Mutational analysis of a nanobody designed against Immunity protein 53

The target was Immunity protein 53, with the sequence: MIVRGWSNGSPRLSGAGYGLRLSAADRDQHFRREWTFVEIDLGPYGMTNVALSASFWRTCIELRCADVGHWLVAQQLAPWPKGAPPHLNLEHLGDARFRLTNQK

The starting nanobody, numbered sequentially along its chain, was: QLQLVESGGGLVQPGGSLRLSCEASGFTFSMIVDYWYRQAPGKQRELVAFIYYQGWTGYADSVKGRFTISRDNAKNTVYLQMNSLRPEDTAIYYCVTLVFRLGRFIIYWGKGTPVTVSS

Predicted starting complex, target first:
């Protein structure tokens, strides 16, 4: 699925305030309500766990994760101009496991 | 293990120039990006400039056209050339590095070098 980079108004050097934004259709197709977290494969940067907040199942469909924030920096994608987030590929590997890749 | 040592700060008159240096020692091979941050008294730390190991740079709007970040990879040193200095540039300037090491993202901070722009 194609996802967007997400940042809050004040992303931090720690990677906090970064994440991924999904469509409701992709969330409903690829995620389960009984899950409390998912695993994301960051390739050479290893695996990370991302908590699924209550807001994920409402209007703020965001996977918020500091390691994803650092991954975005490592891909030379962060920071980005307001309103111009990067587009990324989030591949569903089965169960609660995904792989994040940069679209060249 | 990785140590960042800033130098080149001091007192300068408005309109003057300073060149900050940040020498990295230890585990330098895993560096992704270097930053200059600054913190004025009573203010939050703010990004000034960044440079990726591969040379891509960026600047805060408040310093664009006046400051230049550069790197000498042979010396593991990052520079900040600060021209046309203003009193609002007064702050402690920090060298900061993001690395990926031992399966983790790690941020290293220097101790900071003070810059005072005053008549």
């Amino acid at each position: 699925m194609i996802v967007r980079g997400w940042s809050n108004g004040s992303p931090r050097l720690s990677g906090a305030g970064y994440g991924l934004r999904l469509s409701a259709a992709d969330r409903d197709q690829h995620f389960r309500r009984e899950w409390t977290f998912v695993e994301i494969d960051l390739g050479p940067y290893g695996m990370t766990n991302v908590a699924l907040s209550a807001s994920f199942w409402r209007t703020c469909i965001e996977l918020r994760c500091a390691d994803v924030g650092h991954w975005l920096v490592a891909q030379q994608l962060a920071p980005w101009p307001k309103g111009a987030p990067p587009h990324l590929n989030l591949e569903h590997l089965g169960d609660a496991r995904f792989r994040l890749t940069n679209q060249k | 293990q990785l140590q960042l040592v800033e130098s080149g700060g001091g007192l300068v008159q408005p309109g003057g120039s300073l060149r900050l240096s940040c020498e990295a020692s230890g585990f330098t091979f895993s560096m992704i990006v270097d930053y200059w941050y600054r913190q004025a008294p009573g203010k939050q730390r703010e990004l000034v400039a960044f440079i990726y190991y591969q040379g891509w740079t960026g600047y805060a709007d408040s310093v664009k056209g006046r400051f230049t970040i550069s790197r000498d990879n042979a010396k593991n040193t990052v520079y900040l050339q600060m021209n046309s200095l203003r009193p609002e540039d007064t702050a402690i300037y920090y060298c900061v590095t993001l690395v990926f090491r031992l399966g983790r993202f790690i941020i290293y901070w220097g101790k900071g070098t003070p810059v005072t722009v005053s008549s």

All structures described here, and every gain, loss or lack of change in binding, were estimated by computation rather than measured.

The first candidate carried Phe105Trp in the binder's CDR3, where the phenylalanine lay against target residues Tyr45, in a strand, and His70, in a helix. The predicted interaction was essentially unaffected, and the starting design remained the baseline. Tryptophan kept both contacts and also reached the target's Trp71 and Ala74. The site evidently had room for a larger aromatic ring, but the added contact brought no clear benefit.

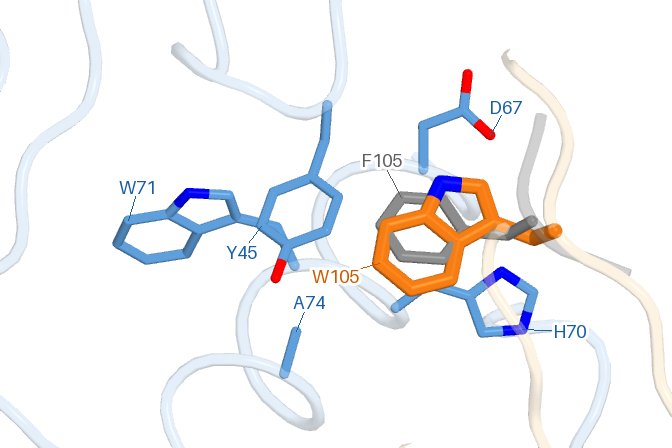
Phe105Trp is shown with the old side chain in gray, the new one in orange, and target residues Tyr45, Asp67, His70, Trp71 and Ala74 in blue. The close-ups each come from a single predicted structure, whose polar contacts are dashed; the text follows the consensus of the predictions, so the two can differ.

The second candidate was Tyr52Ile + Leu98Ile. Tyr52, in CDR2, hydrogen-bonded to the target backbone at Val73 and Ala78 and rested against Val73 and Gln76, while Leu98, in CDR3, touched the target's His70 and Val73. The prediction was for greatly reduced binding, and the pair was discarded. No reliable bound arrangement emerged. An isoleucine side chain cannot form tyrosine's hydrogen bonds, and it branches closer to the backbone than leucine does, so either mutation could have been responsible.

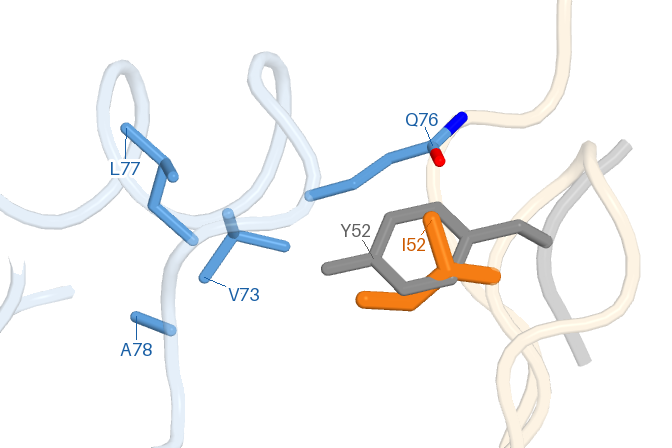
Tyr52Ile is shown with target residues Val73, Gln76, Leu77 and Ala78.

Tyr52His + Leu98Ser replaced the same two binder residues, which both met the target at Val73. This candidate showed a large loss of predicted affinity and could not be placed on the target with confidence. Histidine has a shorter reach than tyrosine, and serine lacks the nonpolar bulk that leucine laid against the helix. Both were plausible causes, but their effects could not be separated.

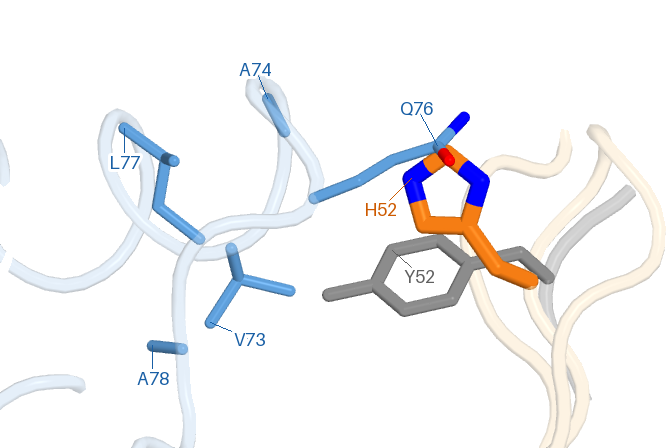
Tyr52His is shown overlaid on the earlier design's pose, with target residues Val73, Ala74, Gln76, Leu77 and Ala78.

Phe105Arg put a long, positively charged side chain in place of the ring that touched the target's Tyr45 and His70. Its modelled binding fell far short of the baseline, and the geometry of the complex was uncertain. Since tryptophan had been tolerated, size alone was an unlikely explanation. The loss of the aromatic face, or the cost of partly burying a charge, seemed more probable.

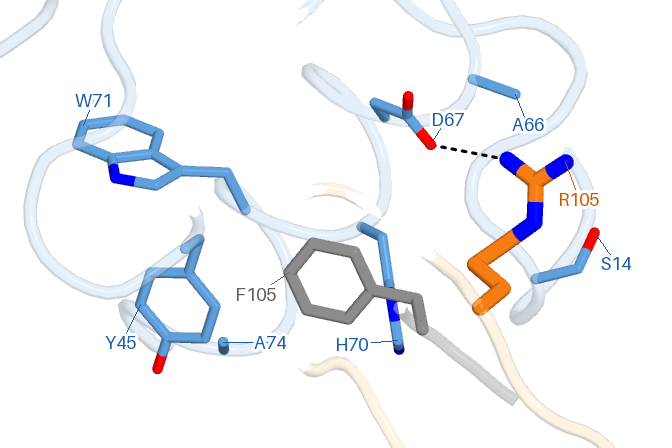
Phe105Arg is shown with target residues including Tyr45, Asp67, His70, Trp71 and Ala74.

Tyr52Arg changed only the CDR2 tyrosine that bonded to the target backbone at Val73 and Ala78. It amounted to a severe downgrade in predicted binding, leaving no dependable model of the contacts. Arginine can donate hydrogen bonds, but its flexible chain probably could not substitute for a rigid ring that both covered the target's Val73 and held a hydroxyl in position.

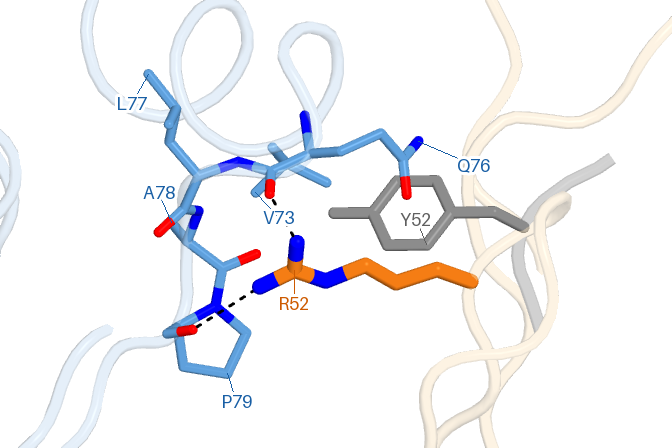
Tyr52Arg is shown with target residues Val73, Gln76, Leu77, Ala78 and Pro79.

Met31Ile altered a CDR1 residue that had no consistent contact with the target. The mutation appeared to have no appreciable effect on predicted binding, and methionine was retained. Isoleucine formed no lasting contact either, so exchanging one nonpolar side chain for another presumably left the interface undisturbed.

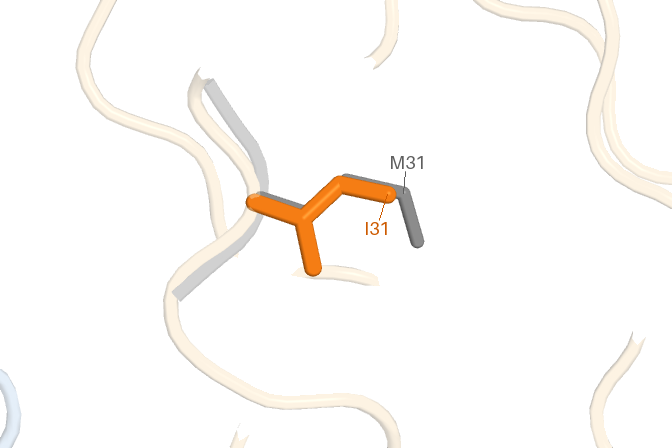
Met31Ile is shown with no target residue close enough to be drawn.

Trp56Asn replaced a bulky CDR2 ring, which leaned on Gln76 in a target loop, with a small amide. The predicted interaction benefited, and this candidate became the baseline. Asn56 formed a hydrogen bond to Gln76, while a separate contact between the binder's Phe50 and the target's Pro79 disappeared. Glutamine can both donate and accept hydrogen bonds, and a compact polar partner probably suited it well enough to outweigh that loss.

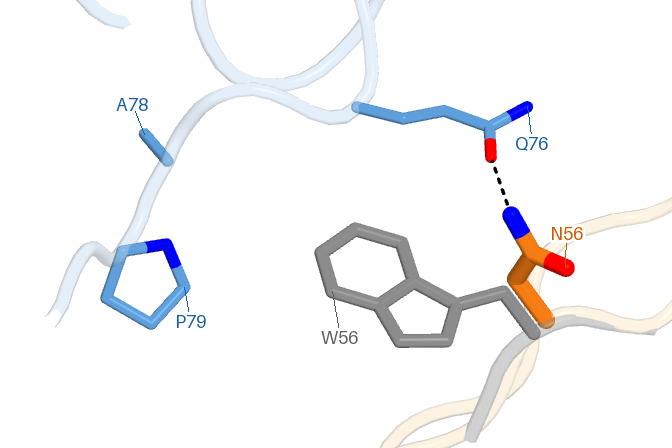
Trp56Asn is shown with target residues Gln76, Ala78 and Pro79.

On the baseline carrying Asn56, Gln54Asp changed a nearby CDR2 residue that only grazed the target's Gln76. The prediction was for enhanced binding, and the mutation was carried forward. Asp54 hydrogen-bonded to Gln76, joining Asn56 at that residue. The shorter, less flexible side chain may have held an acceptor oxygen in a better position than glutamine could.

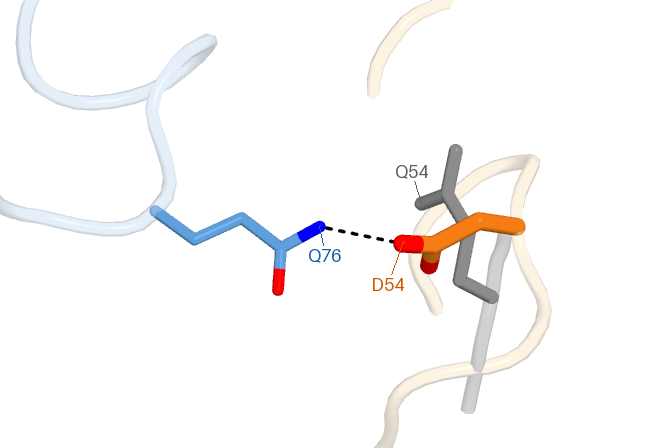
Gln54Asp is shown with target residue Gln76.

The next candidate was Ile32Lys + Phe105Ile. Ile32, in CDR1, sat against Ala74 of the target helix, and Phe105 in this baseline touched the target's Asp67 as well as Tyr45 and His70. Predicted affinity dropped sharply, and no trustworthy complex was obtained. Lysine brought a charge to a small nonpolar contact, while isoleucine removed the flat ring at position 105. Either change, or both, may have caused the loss.

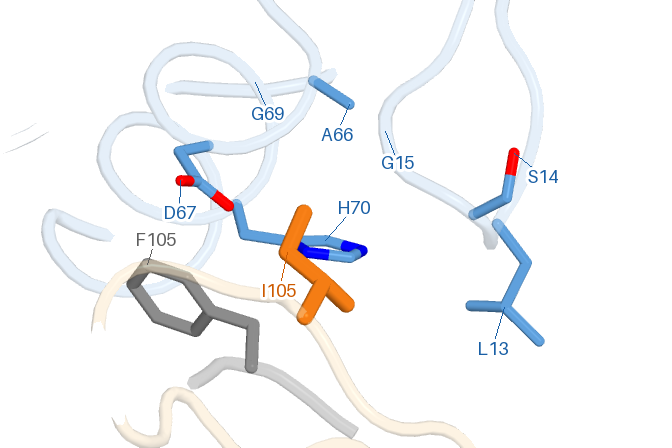
Phe105Ile is shown overlaid on the earlier design's pose, with target residues including Leu13, Asp67 and His70.

Tyr35Asp + Phe105Trp combined the tryptophan examined earlier, at the site facing the target's Tyr45, Asp67 and His70, with replacement of a CDR1 tyrosine that lay against Leu13 in a target loop. The candidate greatly underperformed the baseline in modelled binding, and its position on the target was unresolved. Because Phe105Trp alone had been neutral, albeit on an earlier baseline, Tyr35Asp was the likelier cause. A short, charged side chain would be a poor partner for leucine.

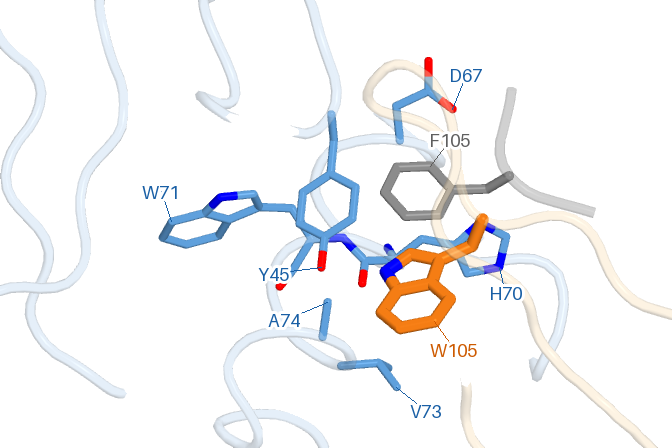
Phe105Trp is shown overlaid on the earlier design's pose, with target residues Tyr45, Asp67, His70, Trp71, Val73 and Ala74.

Leu98Tyr + Ile107Phe introduced aromatic rings at two CDR3 positions, where Leu98 touched the target's His70 and Val73 and Ile107 touched its Leu13. The pair represented a major downgrade in predicted binding, and the new contacts could not be established. The larger rings may have crowded spaces that fitted aliphatic side chains, although neither mutation was tested alone.

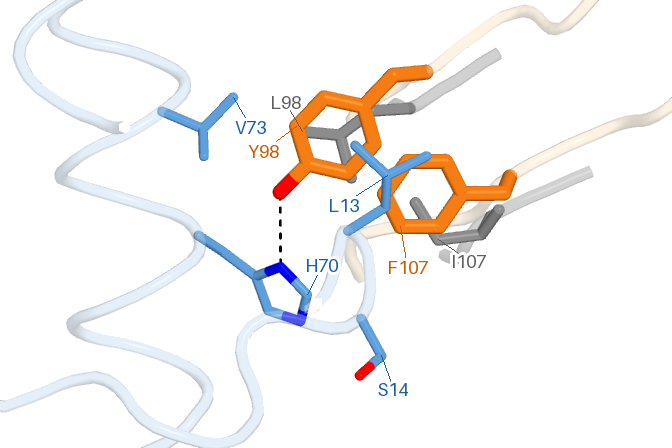
Leu98Tyr + Ile107Phe is shown with target residues Leu13, Ser14, His70 and Val73.

Phe105His substituted a smaller, polar ring for the one lying against the target's Tyr45, Asp67 and His70. It appeared to impair predicted binding severely, and no credible binding mode was found. Aromatic character alone therefore seemed insufficient. The site probably required the broader nonpolar face that phenylalanine and tryptophan share.

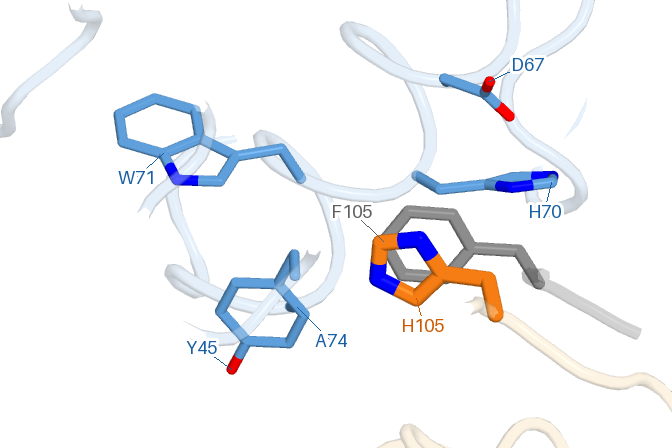
Phe105His is shown with target residues Tyr45, Asp67, His70, Trp71 and Ala74.

Phe100Asn exchanged the other CDR3 phenylalanine, which rested on the target's Tyr45, for a small amide. The predicted interaction suffered greatly, and the nanobody could not be positioned reliably. A similar exchange had helped at binder position 56, but the partner there was a glutamine. Opposite a tyrosine, ring-to-ring packing was probably worth more than anything asparagine could supply.

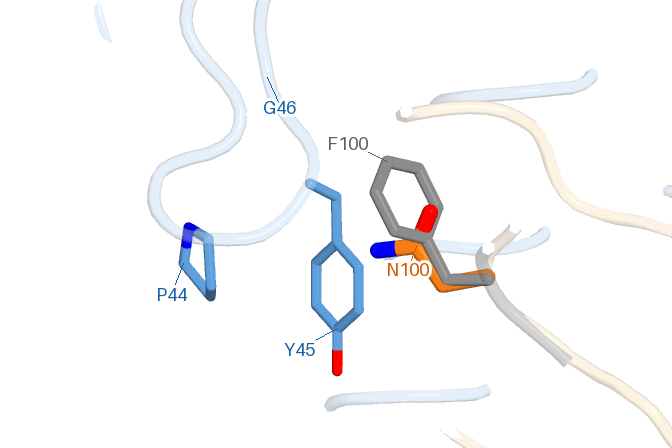
Phe100Asn is shown overlaid on the earlier design's pose, with target residues Pro44, Tyr45 and Gly46.

Phe105Leu placed an aliphatic side chain where the ring met the target's Tyr45, Asp67 and His70. Binding was predicted to be much weaker, with no well-defined complex. Leucine is hydrophobic but is neither flat nor as large as phenylalanine. Together with the other substitutions here, this suggested that position 105 needed a side chain that was at once large, planar and mostly nonpolar.

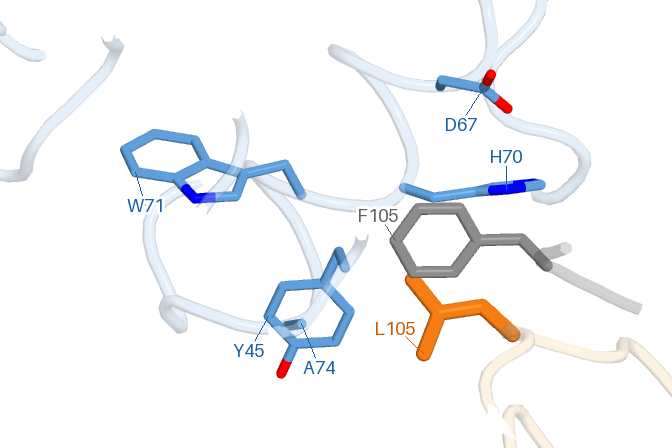
Phe105Leu is shown with target residues Tyr45, Asp67, His70, Trp71 and Ala74.

Leu102Gly + Ile106Gly removed two CDR3 side chains, neither of which was in sustained contact with the target. The candidate showed a gain in predicted affinity and became the baseline. The glycines made no persistent contacts either, so direct interactions did not explain the result. Greater backbone freedom may have helped the loop seat Phe100, Phe105 and Ile107, but this was conjecture, and neither mutation could be credited individually.

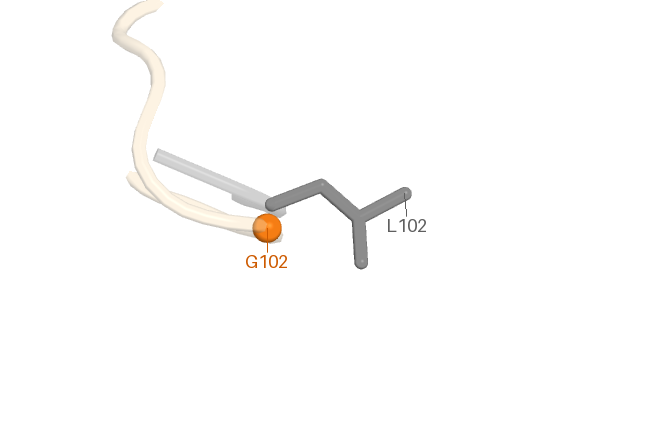
Leu102Gly is shown with no target residue close enough to be drawn.

Tyr52Lys replaced the CDR2 tyrosine, which in this baseline hydrogen-bonded to the backbone of the target's Val73 and lay against Val73 and Gln76. Modelled binding was far below the baseline, and the bound arrangement was uncertain. Like arginine, lysine offered a charged donor on a flexible chain. Every candidate lacking Tyr52 had fared poorly, consistent with a need for the ring and its hydroxyl together.

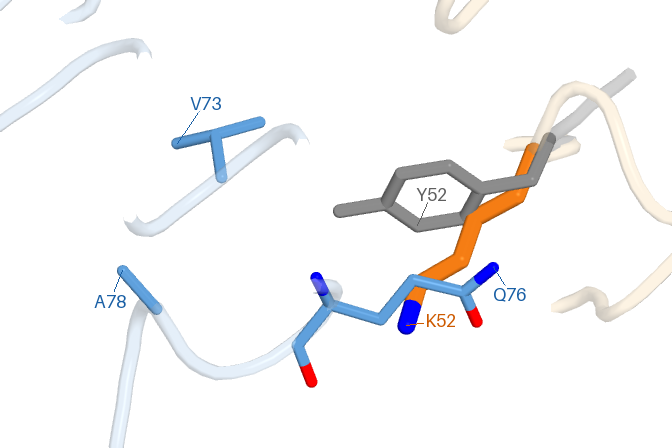
Tyr52Lys is shown overlaid on the earlier design's pose, with target residues Val73, Gln76 and Ala78.

Asp54Ile put a branched, nonpolar side chain in place of the aspartate that hydrogen-bonded to the target's Gln76. It appeared to impair predicted binding, though less drastically than the other unfavorable mutations, and aspartate was retained. Ile54 still bonded to Gln76, but through its backbone. The loss suggested that the polar side chain supplied something the backbone bond could not replace.

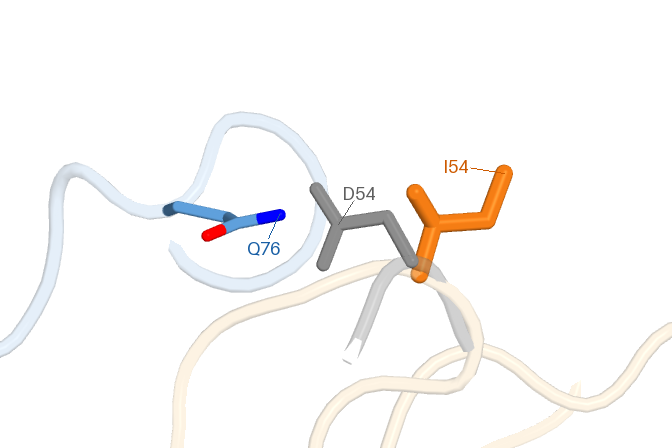
Asp54Ile is shown with target residue Gln76.

The best design overall carried Gln54Asp + Trp56Asn + Leu102Gly + Ile106Gly. Its predicted binding was far better than that of the starting nanobody, and its interface was modelled with confidence. Its sequence was: QLQLVESGGGLVQPGGSLRLSCEASGFTFSMIVDYWYRQAPGKQRELVAFIYYDGNTGYADSVKGRFTISRDNAKNTVYLQMNSLRPEDTAIYYCVTLVFRGGRFGIYWGKGTPVTVSS

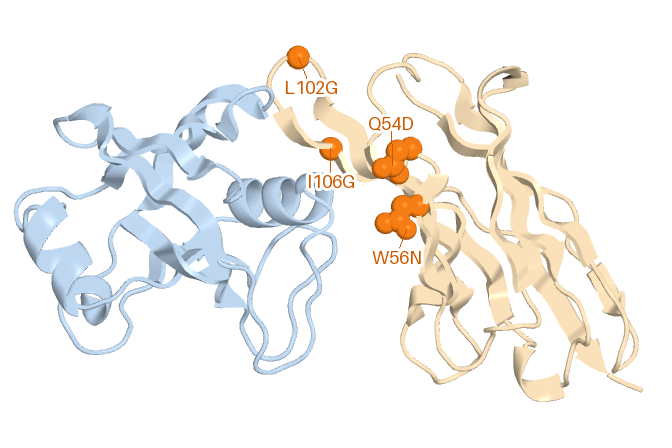
The whole final complex is shown with the target in pale blue, the binder in pale orange, and the side chains that differ from the start as orange spheres.

Overall, the predictions favored a binder that met the target's helix, Tyr45 and Leu13 with nonpolar surfaces and approached its Gln76 with short polar side chains. In the binder, Ile32 and Leu98 provided aliphatic packing along the helix, Phe100 covered target Tyr45, and Phe105 bridged that tyrosine and the helix, with tryptophan the only tolerated replacement among those tried. Binder residues Tyr35 and Ile107 gathered around target Leu13 together with the framework residues Tyr37 and Trp109, although the latter two were never varied. In CDR2, the favored arrangement was Tyr52 bonding to the target backbone, with Asp54 and Asn56 bonding to target Gln76. Glycines at binder positions 102 and 106 were favored as a pair, for reasons the contacts did not reveal.

The predictions argued against long, positively charged side chains at binder positions 52 and 105, leucine or histidine at 105, a small amide at 100, and a nonpolar side chain at 54. Less certainly, because the evidence came from paired mutations, they also disfavored charges at 32 and 35, replacement of Leu98, and added bulk at 107.